Engineer: The target is reactive intermediate/imine deaminase A from Synechococcales, a member of a family that clears reactive enamine and imine intermediates; the sequence here may be one domain of it. The binder is a 78-residue minibinder.
Target sequence: MPLERHPIRTQNANQPVASYSQGYQIGQFVFVSGQMPVDPATNQTVEGGSAEHTRQCLKNVFGVLQEAGCTYRDVGQAVVYMTNIDEIEDMDAVWKEFFPDPDNYCSRAVIGISKLVVGARIEISCIAIKG
Starting binder sequence: SLYIFVHPAGDPKAEEYAEKHAAGGELTPEEQEYIKQNFMRMLEAMKAKAKSPKNKAAIDEMLRLLENGEIEVQYAHH

The two are predicted to dock like this:
Amino acid sequence: MPLERHPIRTQNANQPVASYSQGYQIGQFVFVSGQMPVDPATNQTVEGGSAEHTRQCLKNVFGVLQEAGCTYRDVGQAVVYMTNIDEIEDMDAVWKEFFPDPDNYCSRAVIGISKLVVGARIEISCIAIKG
Amino acid sequence: SLYIFVHPAGDPKAEEYAEKHAAGGELTPEEQEYIKQNFMRMLEAMKAKAKSPKNKAAIDEMLRLLENGEIEVQYAHH
Repeated sequence: MPLERHPIRTQNANQPVASYSQGYQIGQFVFVSGQMPVDPATNQTVEGGSAEHTRQCLKNVFGVLQEAGCTYRDVGQAVVYMTNIDEIEDMDAVWKEFFPDPDNYCSRAVIGISKLVVGARIEISCIAIKG
Repeated sequence: SLYIFVHPAGDPKAEEYAEKHAAGGELTPEEQEYIKQNFMRMLEAMKAKAKSPKNKAAIDEMLRLLENGEIEVQYAHH
């Protein structure tokens, strides 16, 4: 069978506008598109700083992962964009709620960026290997 | 062709090319090759940390598909 790109769609993550899906699967690989701190129930960016934005981004990421049949243990790499890198400890405290096992930490890149859309302080994408 | 959409991660040159693409600019073949190689380097880092032979093999298969041109890399928008 040829390898195919299978879109992943869930009500438990930020709903896409127009040009891309929340995530997709190719073979064993699950790609979670960059998730904004938008509450899917209200379609609004949540209030607060980097901690609150990280929590909503990770809820959205895990909504996509769960739809694909993945757990946090399947995540191999994640990218965290931050508009204020000085708030990294606030982000990291929340991260540990979603990735609680220090022996299974994925590879994580944290990148300062001057601006994100929708008033976001945080955007998170990841790659998982379903296994 | 089968495409994957990626966010560049921690590489300023890859991020520059992503911004050019997001602004509607067309990437040169050399710039496209750079983003593919950047993604392949990330996969090698994942492989080095992978604890199971199954995950290492899945990463090797993805690397092979990218090298052979069976999968292409595009940038995702923020």
What does the site look like?

Analyst: It is mostly a strand surface. The target's Ile26, Phe29, Phe31, Ile127 and Ile129 make it greasy, while Gln77, Tyr81 and Ser125 add polar groups. Arg73 and Asp74 put charge at one side, and loops around Arg5, Gly34 and Asp103 frame the rest. The starting binder meets it with an N-terminal strand, a loop after that strand, and helices 2 and 3. Nothing here has been tested in the lab: the structures and every effect on binding are a model's predictions.

Engineer: The starting design is the first reference. Take M42Q, in helix 2, where the binder's Met42 lies against the target's Gln77. Does M42Q weaken predicted binding?

Analyst: No, it is predicted to strengthen it, so this candidate becomes the reference. The binder's Gln42 still rests on the target's Gln77 and now hydrogen-bonds to it too. A polar side chain probably suits this polar neighbour better than methionine does. Elsewhere, the binder's Phe5 gains contact with Tyr20 and its His7 a hydrogen bond to Ser125, so the gain may not be local alone.

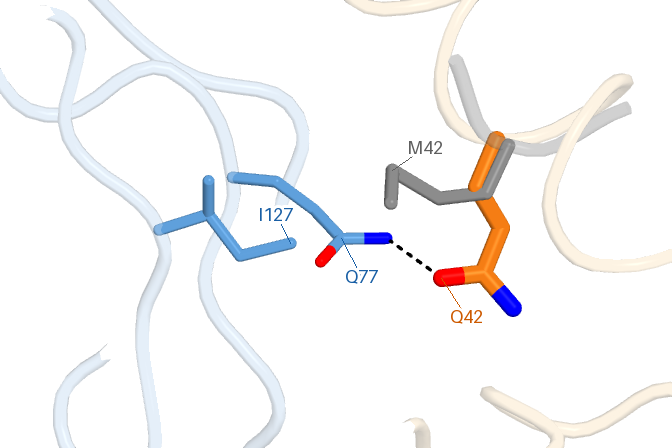
M42Q in close-up, with the old side chain in gray, the new one in orange and the target's Gln77 and Ile127 in blue. The close-ups each come from a single predicted structure, whose polar contacts are dashed; the text follows the consensus of the predictions, so the two can differ.

Engineer: Next is M46S, one turn further along helix 2. The binder's Met46 reaches the target's Gly76, Gln77, Ile127 and Ile129. Any predicted binding penalty from M46S?

Analyst: Yes, a large one, and the reference stays. The model can't place this candidate with confidence, so there are no new contacts to read. Serine is small and polar, and likely fills too little of the greasy space that methionine covers.

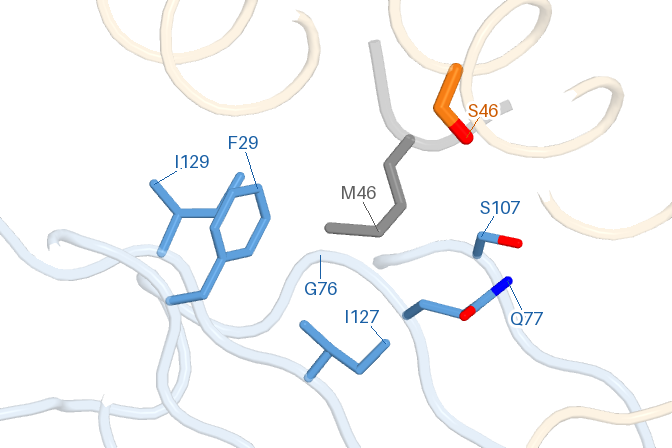
M46S in close-up, with the target's Phe29, Gly76, Gln77, Ser107, Ile127 and Ile129.

Engineer: Now the loop after the first strand. The binder's His7 hydrogen-bonds to the target's Tyr81 and Ser125 and lies against Tyr81. Tell me if H7Y compromises predicted binding.

Analyst: It doesn't; the prediction is stronger binding, and H7Y joins the reference. The binder's Tyr7 keeps contact with Tyr81, touches Ser125, and hydrogen-bonds to the backbone of the target's Gly34. The larger aromatic side chain may simply cover more of this patch. Tyr81 also picks up hydrogen bonds from Ala9's backbone and from Glu15 of the binder, while Phe5 loses Arg5 and Leu43 loses Phe29.

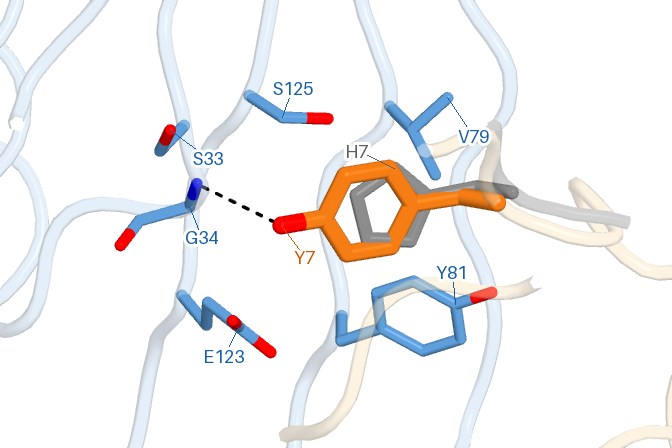
H7Y in close-up, with the target's Ser33, Gly34, Val79, Tyr81, Glu123 and Ser125.

Engineer: A58T sits in helix 3. The binder's Ala58 makes only light contact with the target's Gln28, Phe29 and Ile129. True or false: compared with the reference, A58T is predicted to change binding very little.

Analyst: False; binding is predicted to deteriorate badly, and the reference is unchanged. No trustworthy placement comes out of the model. Threonine is bulkier than alanine, so a likely reason is that the helix runs too close to the target here to spare the room.

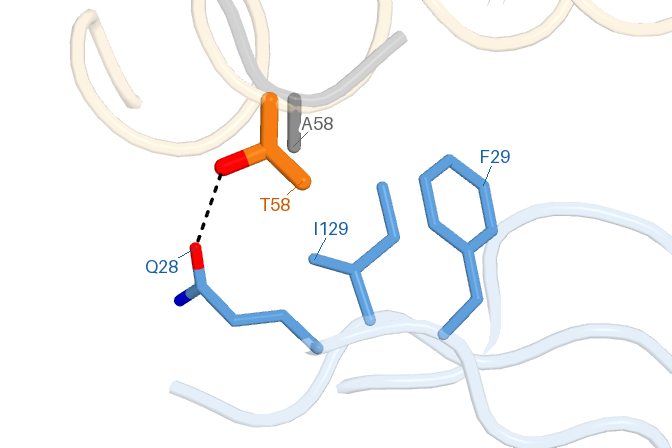
A58T in close-up, with the target's Gln28, Phe29 and Ile129.

Engineer: Back to helix 2, where the binder's Phe39 lies against the target's Ile127. Does F39M weaken predicted binding?

Analyst: Yes, by a wide margin, so the reference keeps Phe39. Yet the binder's Met39 still touches Ile127 and adds Phe31, and Met62 gains Ile26. The losses are elsewhere: Leu2 from the target's Leu3, Phe5's backbone hydrogen bond to Tyr24, and Glu15's hydrogen bond to Tyr81. The contacts at position 39 don't explain the drop; methionine does lack the aromatic ring, but whether that is the cause stays open.

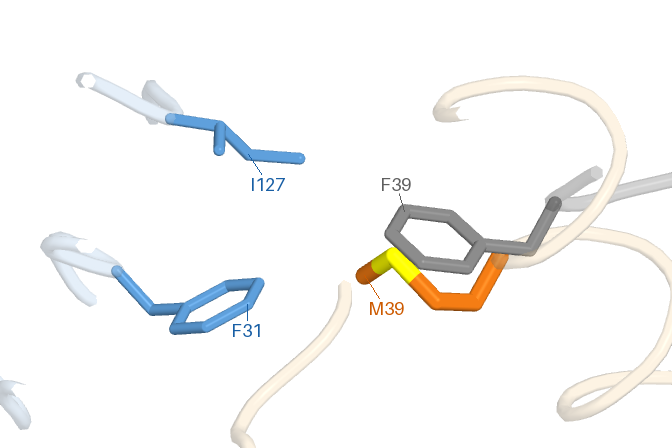
F39M in close-up, with the target's Phe31 and Ile127.

Engineer: Position 42 again, now with Q42E. The reference's Gln42 hydrogen-bonds to the target's Gln77. Any predicted binding penalty from Q42E?

Analyst: Yes, a plain penalty, and the reference holds. The binder's Glu42 keeps the hydrogen bond to Gln77, so that bond alone doesn't secure the result. A negative charge may be less welcome here than a neutral amide. Other contacts shift as well: the binder's Ala9 and Glu15 lose their hydrogen bonds to Tyr81 and Met46 loses Ile127, while Phe5 gains Arg5 and Tyr7 gains Gly34 and Val79.

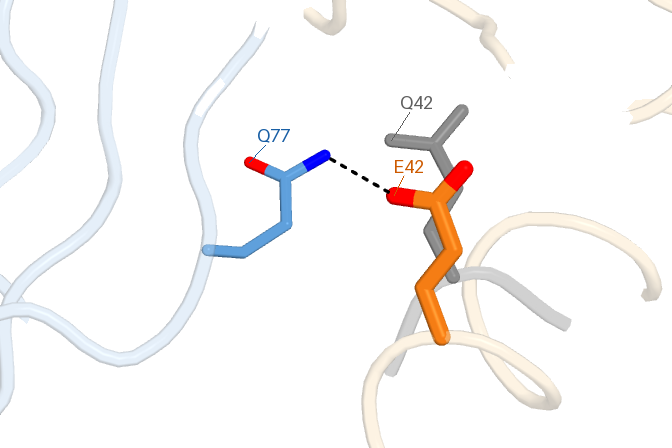
Q42E in close-up, with the target's Gln77.

Engineer: M62E is in helix 3. The binder's Met62 covers the target's Phe29. Tell me if M62E compromises predicted binding.

Analyst: Yes, binding is predicted to be severely compromised, and the reference stays put. The model settles on no reliable pose. Glutamate would bring a negative charge to an aromatic, greasy patch, which probably costs more than it returns.

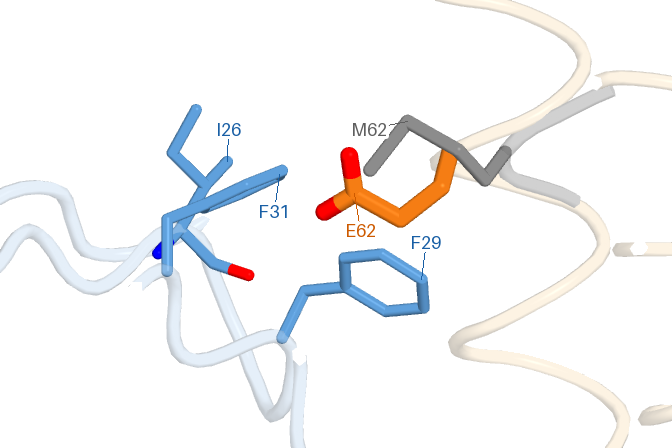
M62E in close-up, with the target's Ile26, Phe29 and Phe31.

Engineer: Also in helix 3, the binder's Asn55 touches the target's Ile129. True or false: compared with the reference, N55K is predicted to change binding very little.

Analyst: False; binding is predicted to improve, and the reference now carries Lys55. The binder's Lys55 keeps Ile129, forms a salt bridge with the target's Asp74 and hydrogen-bonds to the backbone of Arg73. Opposite charges meeting is the likely benefit. Around it, the binder's Phe5 regains Arg5 and Leu43 regains Phe29, while Leu2 loses Arg5 and Ala9 loses its backbone hydrogen bond to Tyr81.

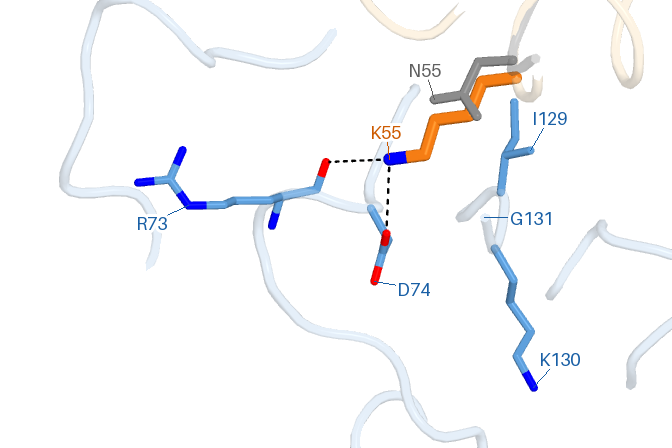
N55K in close-up, with the target's Arg73, Asp74, Ile129, Lys130 and Gly131.

Engineer: Position 46 returns with M46F. The binder's Met46 still spans the target's Gly76, Gln77, Ile127 and Ile129. Does M46F weaken predicted binding?

Analyst: Yes, heavily, so methionine remains in the reference. The binder's Phe46 holds on to Gly76, Ile127 and Ile129 but drops Gln77. Also gone are the binder's Phe5 contact with Arg5, Glu15's hydrogen bond to Tyr81 and Lys49's contact with Cys106. Phenylalanine is greasy enough, so its bulky, rigid ring may be what fits poorly.

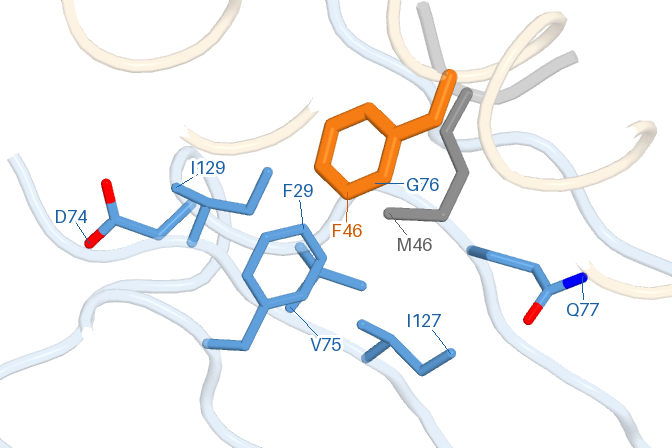
M46F in close-up, with the target's Phe29, Asp74, Val75, Gly76, Gln77, Ile127 and Ile129.

Engineer: M62R puts the opposite charge where M62E was tried. The binder's Met62 rests on the target's Phe29. Any predicted binding penalty from M62R?

Analyst: Yes, a severe one, with no change to the reference. Again the model commits to no pose. Since both a negative and a positive side chain fail here, charge of either sign seems a poor match for this greasy patch.

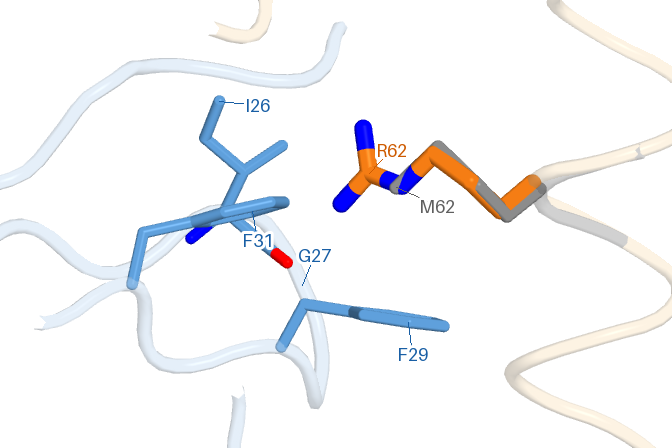
M62R in close-up, laid onto the earlier design's pose, with the target's Ile26, Gly27, Phe29 and Phe31.

Engineer: K55E reverses the charge at position 55. The binder's Lys55 has the salt bridge with the target's Asp74, the hydrogen bond to Arg73's backbone and contact with Ile129. Tell me if K55E compromises predicted binding.

Analyst: Yes, binding is predicted to be plainly weaker, and Lys55 stays. The binder's Glu55 touches only Ile129; the salt bridge and hydrogen bond are gone, and Lys49 loses Cys106. Glutamate and the target's Asp74 are both negative, so repulsion probably replaces attraction.

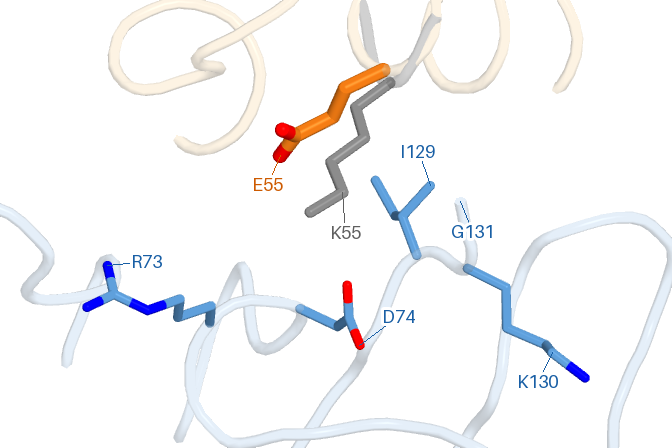
K55E in close-up, with the target's Arg73, Asp74, Ile129, Lys130 and Gly131.

Engineer: Q42Y tries an aromatic side chain at position 42, where the binder's Gln42 hydrogen-bonds to the target's Gln77 and rests on it. True or false: compared with the reference, Q42Y is predicted to change binding very little.

Analyst: False; binding is predicted to deteriorate sharply, and the reference keeps Gln42. The binder's Tyr42 still lies on Gln77 and adds Ser107, but the hydrogen bond disappears. Its greater bulk may disturb its neighbours: the binder's Met46 loses Gln77 and Ile127. Glu15 also loses its hydrogen bond to Tyr81, while Leu2 gains Arg5.

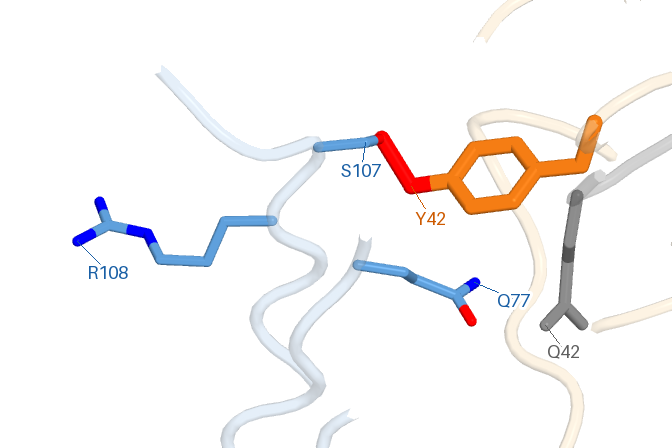
Q42Y in close-up, with the target's Gln77, Ser107 and Arg108.

Engineer: A58E revisits helix 3, where the binder's Ala58 rests on the target's Gln28. Does A58E weaken predicted binding?

Analyst: Yes, drastically, and alanine stays in the reference. No pose earns the model's confidence. Glutamate is larger than alanine and charged as well; size alone could account for it, as with threonine, but this candidate can't separate the two.

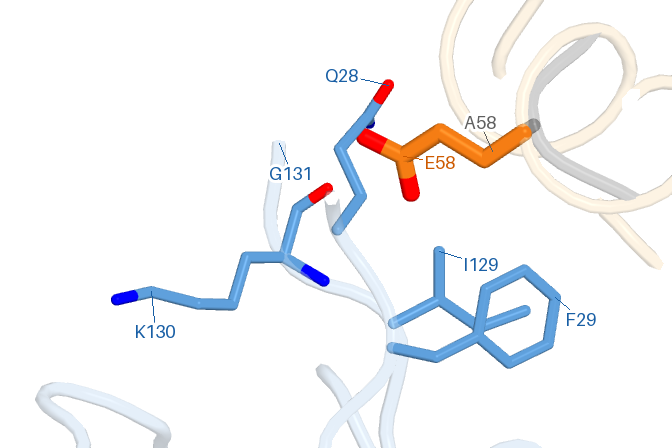
A58E in close-up, laid onto the earlier design's pose, with the target's Gln28, Phe29, Ile129, Lys130 and Gly131.

Engineer: M62A keeps position 62 nonpolar but shortens it. The binder's Met62 is the one covering the target's Phe29. Any predicted binding penalty from M62A?

Analyst: Yes, a large penalty, so Met62 is retained. The model is again unsure where the binder sits. Alanine brings no charge, so lost size is the likelier problem: it leaves much less side chain to cover Phe29.

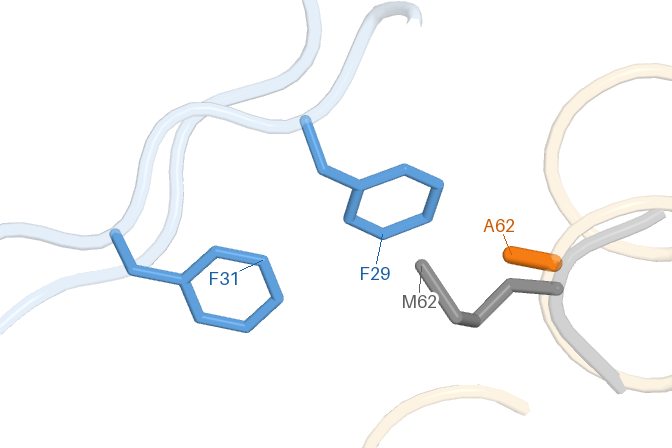
M62A in close-up, laid onto the earlier design's pose, with the target's Phe29 and Phe31.

Engineer: Y7P returns to the loop. The binder's Tyr7 hydrogen-bonds to the backbone of the target's Gly34 and lies against Tyr81 and Ser125. Tell me if Y7P compromises predicted binding.

Analyst: Yes, binding is predicted to be plainly compromised, and the reference is kept. The binder's Pro7 touches only Val79, and Met46 loses Ile129. Proline has neither the aromatic ring nor a side-chain hydrogen-bonding group, which probably explains much of the loss.

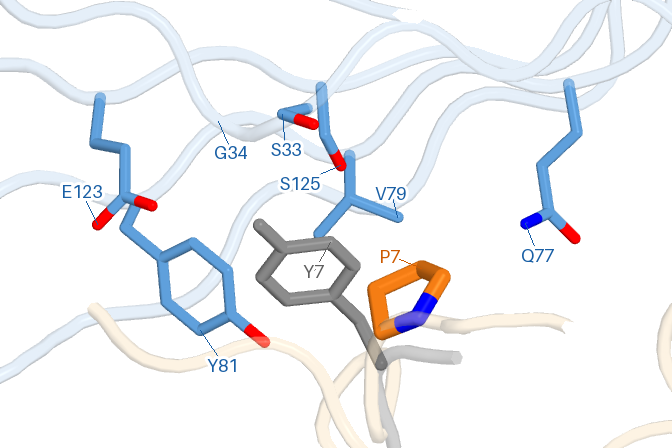
Y7P in close-up, with the target's Ser33, Gly34, Gln77, Val79, Tyr81, Glu123 and Ser125.

Engineer: Y7A trims the same residue, with the same starting contacts: Gly34's backbone, Tyr81 and Ser125 of the target. True or false: compared with the reference, Y7A is predicted to change binding very little.

Analyst: False; binding is predicted to deteriorate, plainly though not drastically, and Tyr7 stays. The binder's Ala7 reaches Val79 and Tyr81 but loses the hydrogen bond to Gly34. Its small side chain likely leaves part of the patch uncovered. Further off, Glu15 loses Tyr81, Met46 loses Ile129 and Lys49 loses Cys106, while Lys55 gains Gly131.

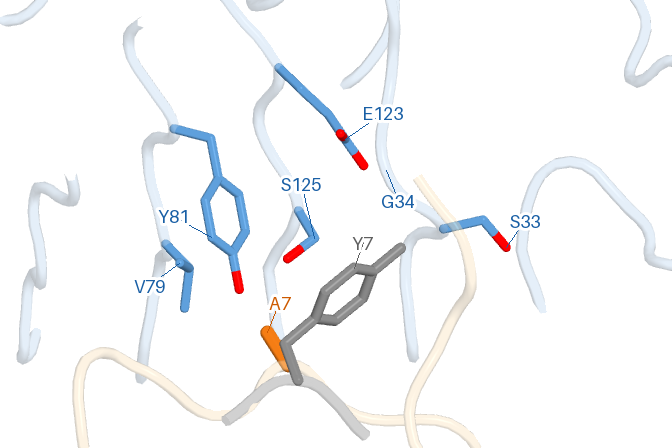
Y7A in close-up, with the target's Ser33, Gly34, Val79, Tyr81, Glu123 and Ser125.

Engineer: Q42K puts a positive charge at position 42, replacing the Gln42 that bonds to and rests on the target's Gln77. Does Q42K weaken predicted binding?

Analyst: Yes, very strongly, and Gln42 remains. The model gives no dependable pose for the candidate. Lysine is polar, like glutamine, but it is charged, and this spot seems to prefer a neutral side chain.

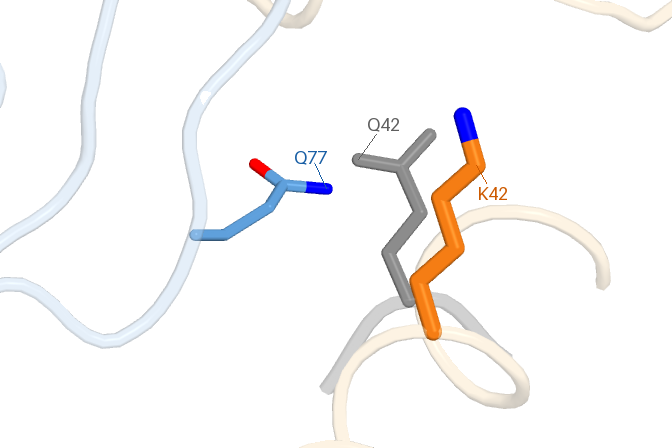
Q42K in close-up, laid onto the earlier design's pose, with the target's Gln77.

Engineer: L43K is next door in helix 2. The binder's Leu43 lies against the target's Phe29. Any predicted binding penalty from L43K?

Analyst: Yes, a heavy one, and the reference keeps its leucine. Confidence in the pose is lost here too. A positive charge probably sits badly where a greasy side chain had met the target's aromatic ring.

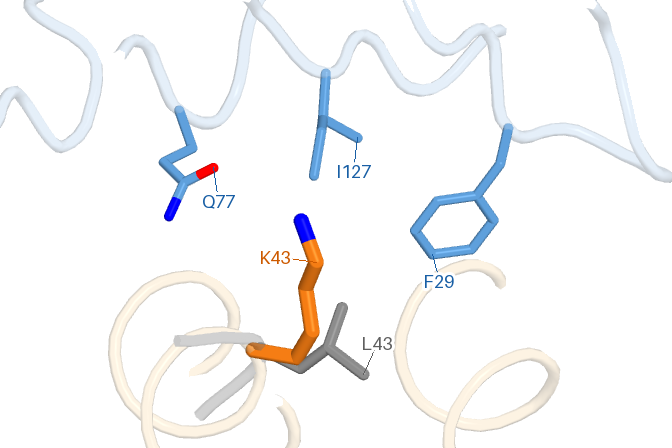
L43K in close-up, laid onto the earlier design's pose, with the target's Phe29, Gln77 and Ile127.

Engineer: Y7H restores the original histidine, but now alongside Gln42 and Lys55. The binder's Tyr7 still has Gly34's backbone, Tyr81 and Ser125 of the target. Tell me if Y7H compromises predicted binding.

Analyst: No, binding is predicted to be about the same. With no clear gain, the reference keeps Tyr7. The binder's His7 hydrogen-bonds to Tyr81 and Ser125 and touches Val79 and Tyr81. Both side chains are aromatic and can hydrogen-bond, which may be why they come out level. Lys54 gains Gln28 and Gly131, while Glu15 loses Tyr81, Met46 loses Ile129 and Lys49 loses Cys106.

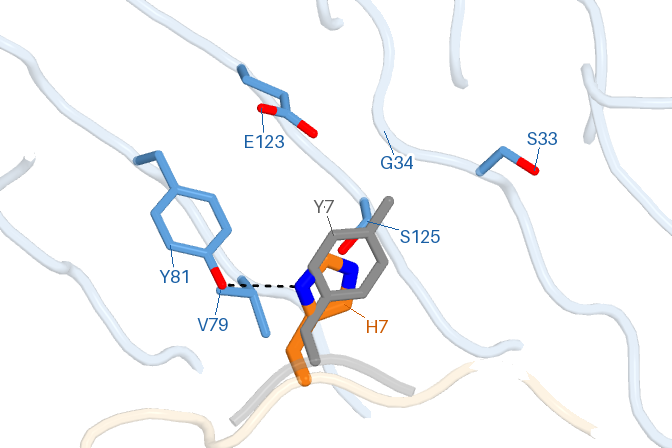
Y7H in close-up, with the target's Ser33, Gly34, Val79, Tyr81, Glu123 and Ser125.

Engineer: Which design leads, then?

Analyst: The reference with three mutations from the start: M42Q, H7Y and N55K. It is predicted to bind far better than the starting design, with a confident modelled interface.
Final binder sequence: SLYIFVYPAGDPKAEEYAEKHAAGGELTPEEQEYIKQNFMRQLEAMKAKAKSPKKKAAIDEMLRLLENGEIEVQYAHH

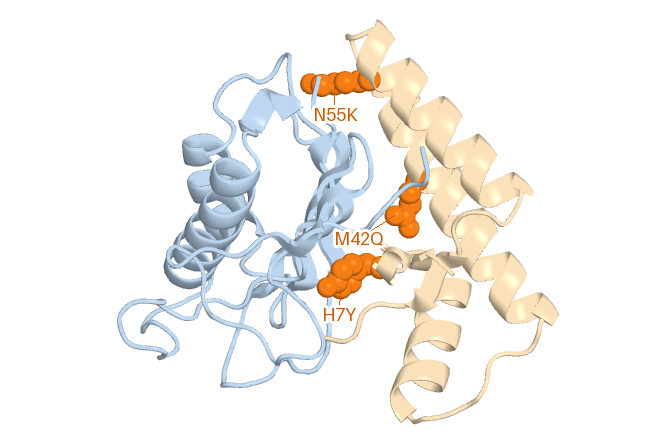
The whole final complex, with the target in pale blue, the binder in pale orange and the side chains that differ from the start as orange spheres.

Engineer: What does this target want from a binder?

Analyst: The predictions favor a greasy core with polar groups placed only where the target answers them. In the core, keep Met46 over the target's Gly76, Gln77, Ile127 and Ile129: both a small polar residue and a bulky aromatic one cost heavily. Keep Met62 over Phe29, where either charge, or simply a shorter side chain, is costly. Leu43 also faces Phe29, and lysine fails there. Phe39 belongs against Ile127, though the contacts don't say why methionine is so much worse.

Position 58 calls for something small. Alanine is favored, and both larger replacements tried, threonine and glutamate, do badly.

Position 42 favors a neutral, polar side chain beside the target's Gln77. Glutamine does better than methionine, glutamate, tyrosine or lysine, and the hydrogen bond alone is not enough, because glutamate keeps it and still loses ground.

Position 55 favors a positive charge near the target's Asp74. Lysine improves on asparagine, and glutamate is worse than lysine.

Position 7 favors an aromatic side chain that can hydrogen-bond near Tyr81 and Ser125; proline and alanine fall short. Tyrosine beats histidine in the earlier reference but only matches it in the later one, so that preference is unsettled.

What to avoid, then, is charge against the target's Phe29, extra bulk at position 58, and negative charge facing Asp74. Most of these lessons rest on only a few substitutions per position, and distant contacts often shifted too, so the reasons are less certain than the predicted outcomes, which themselves await an experiment.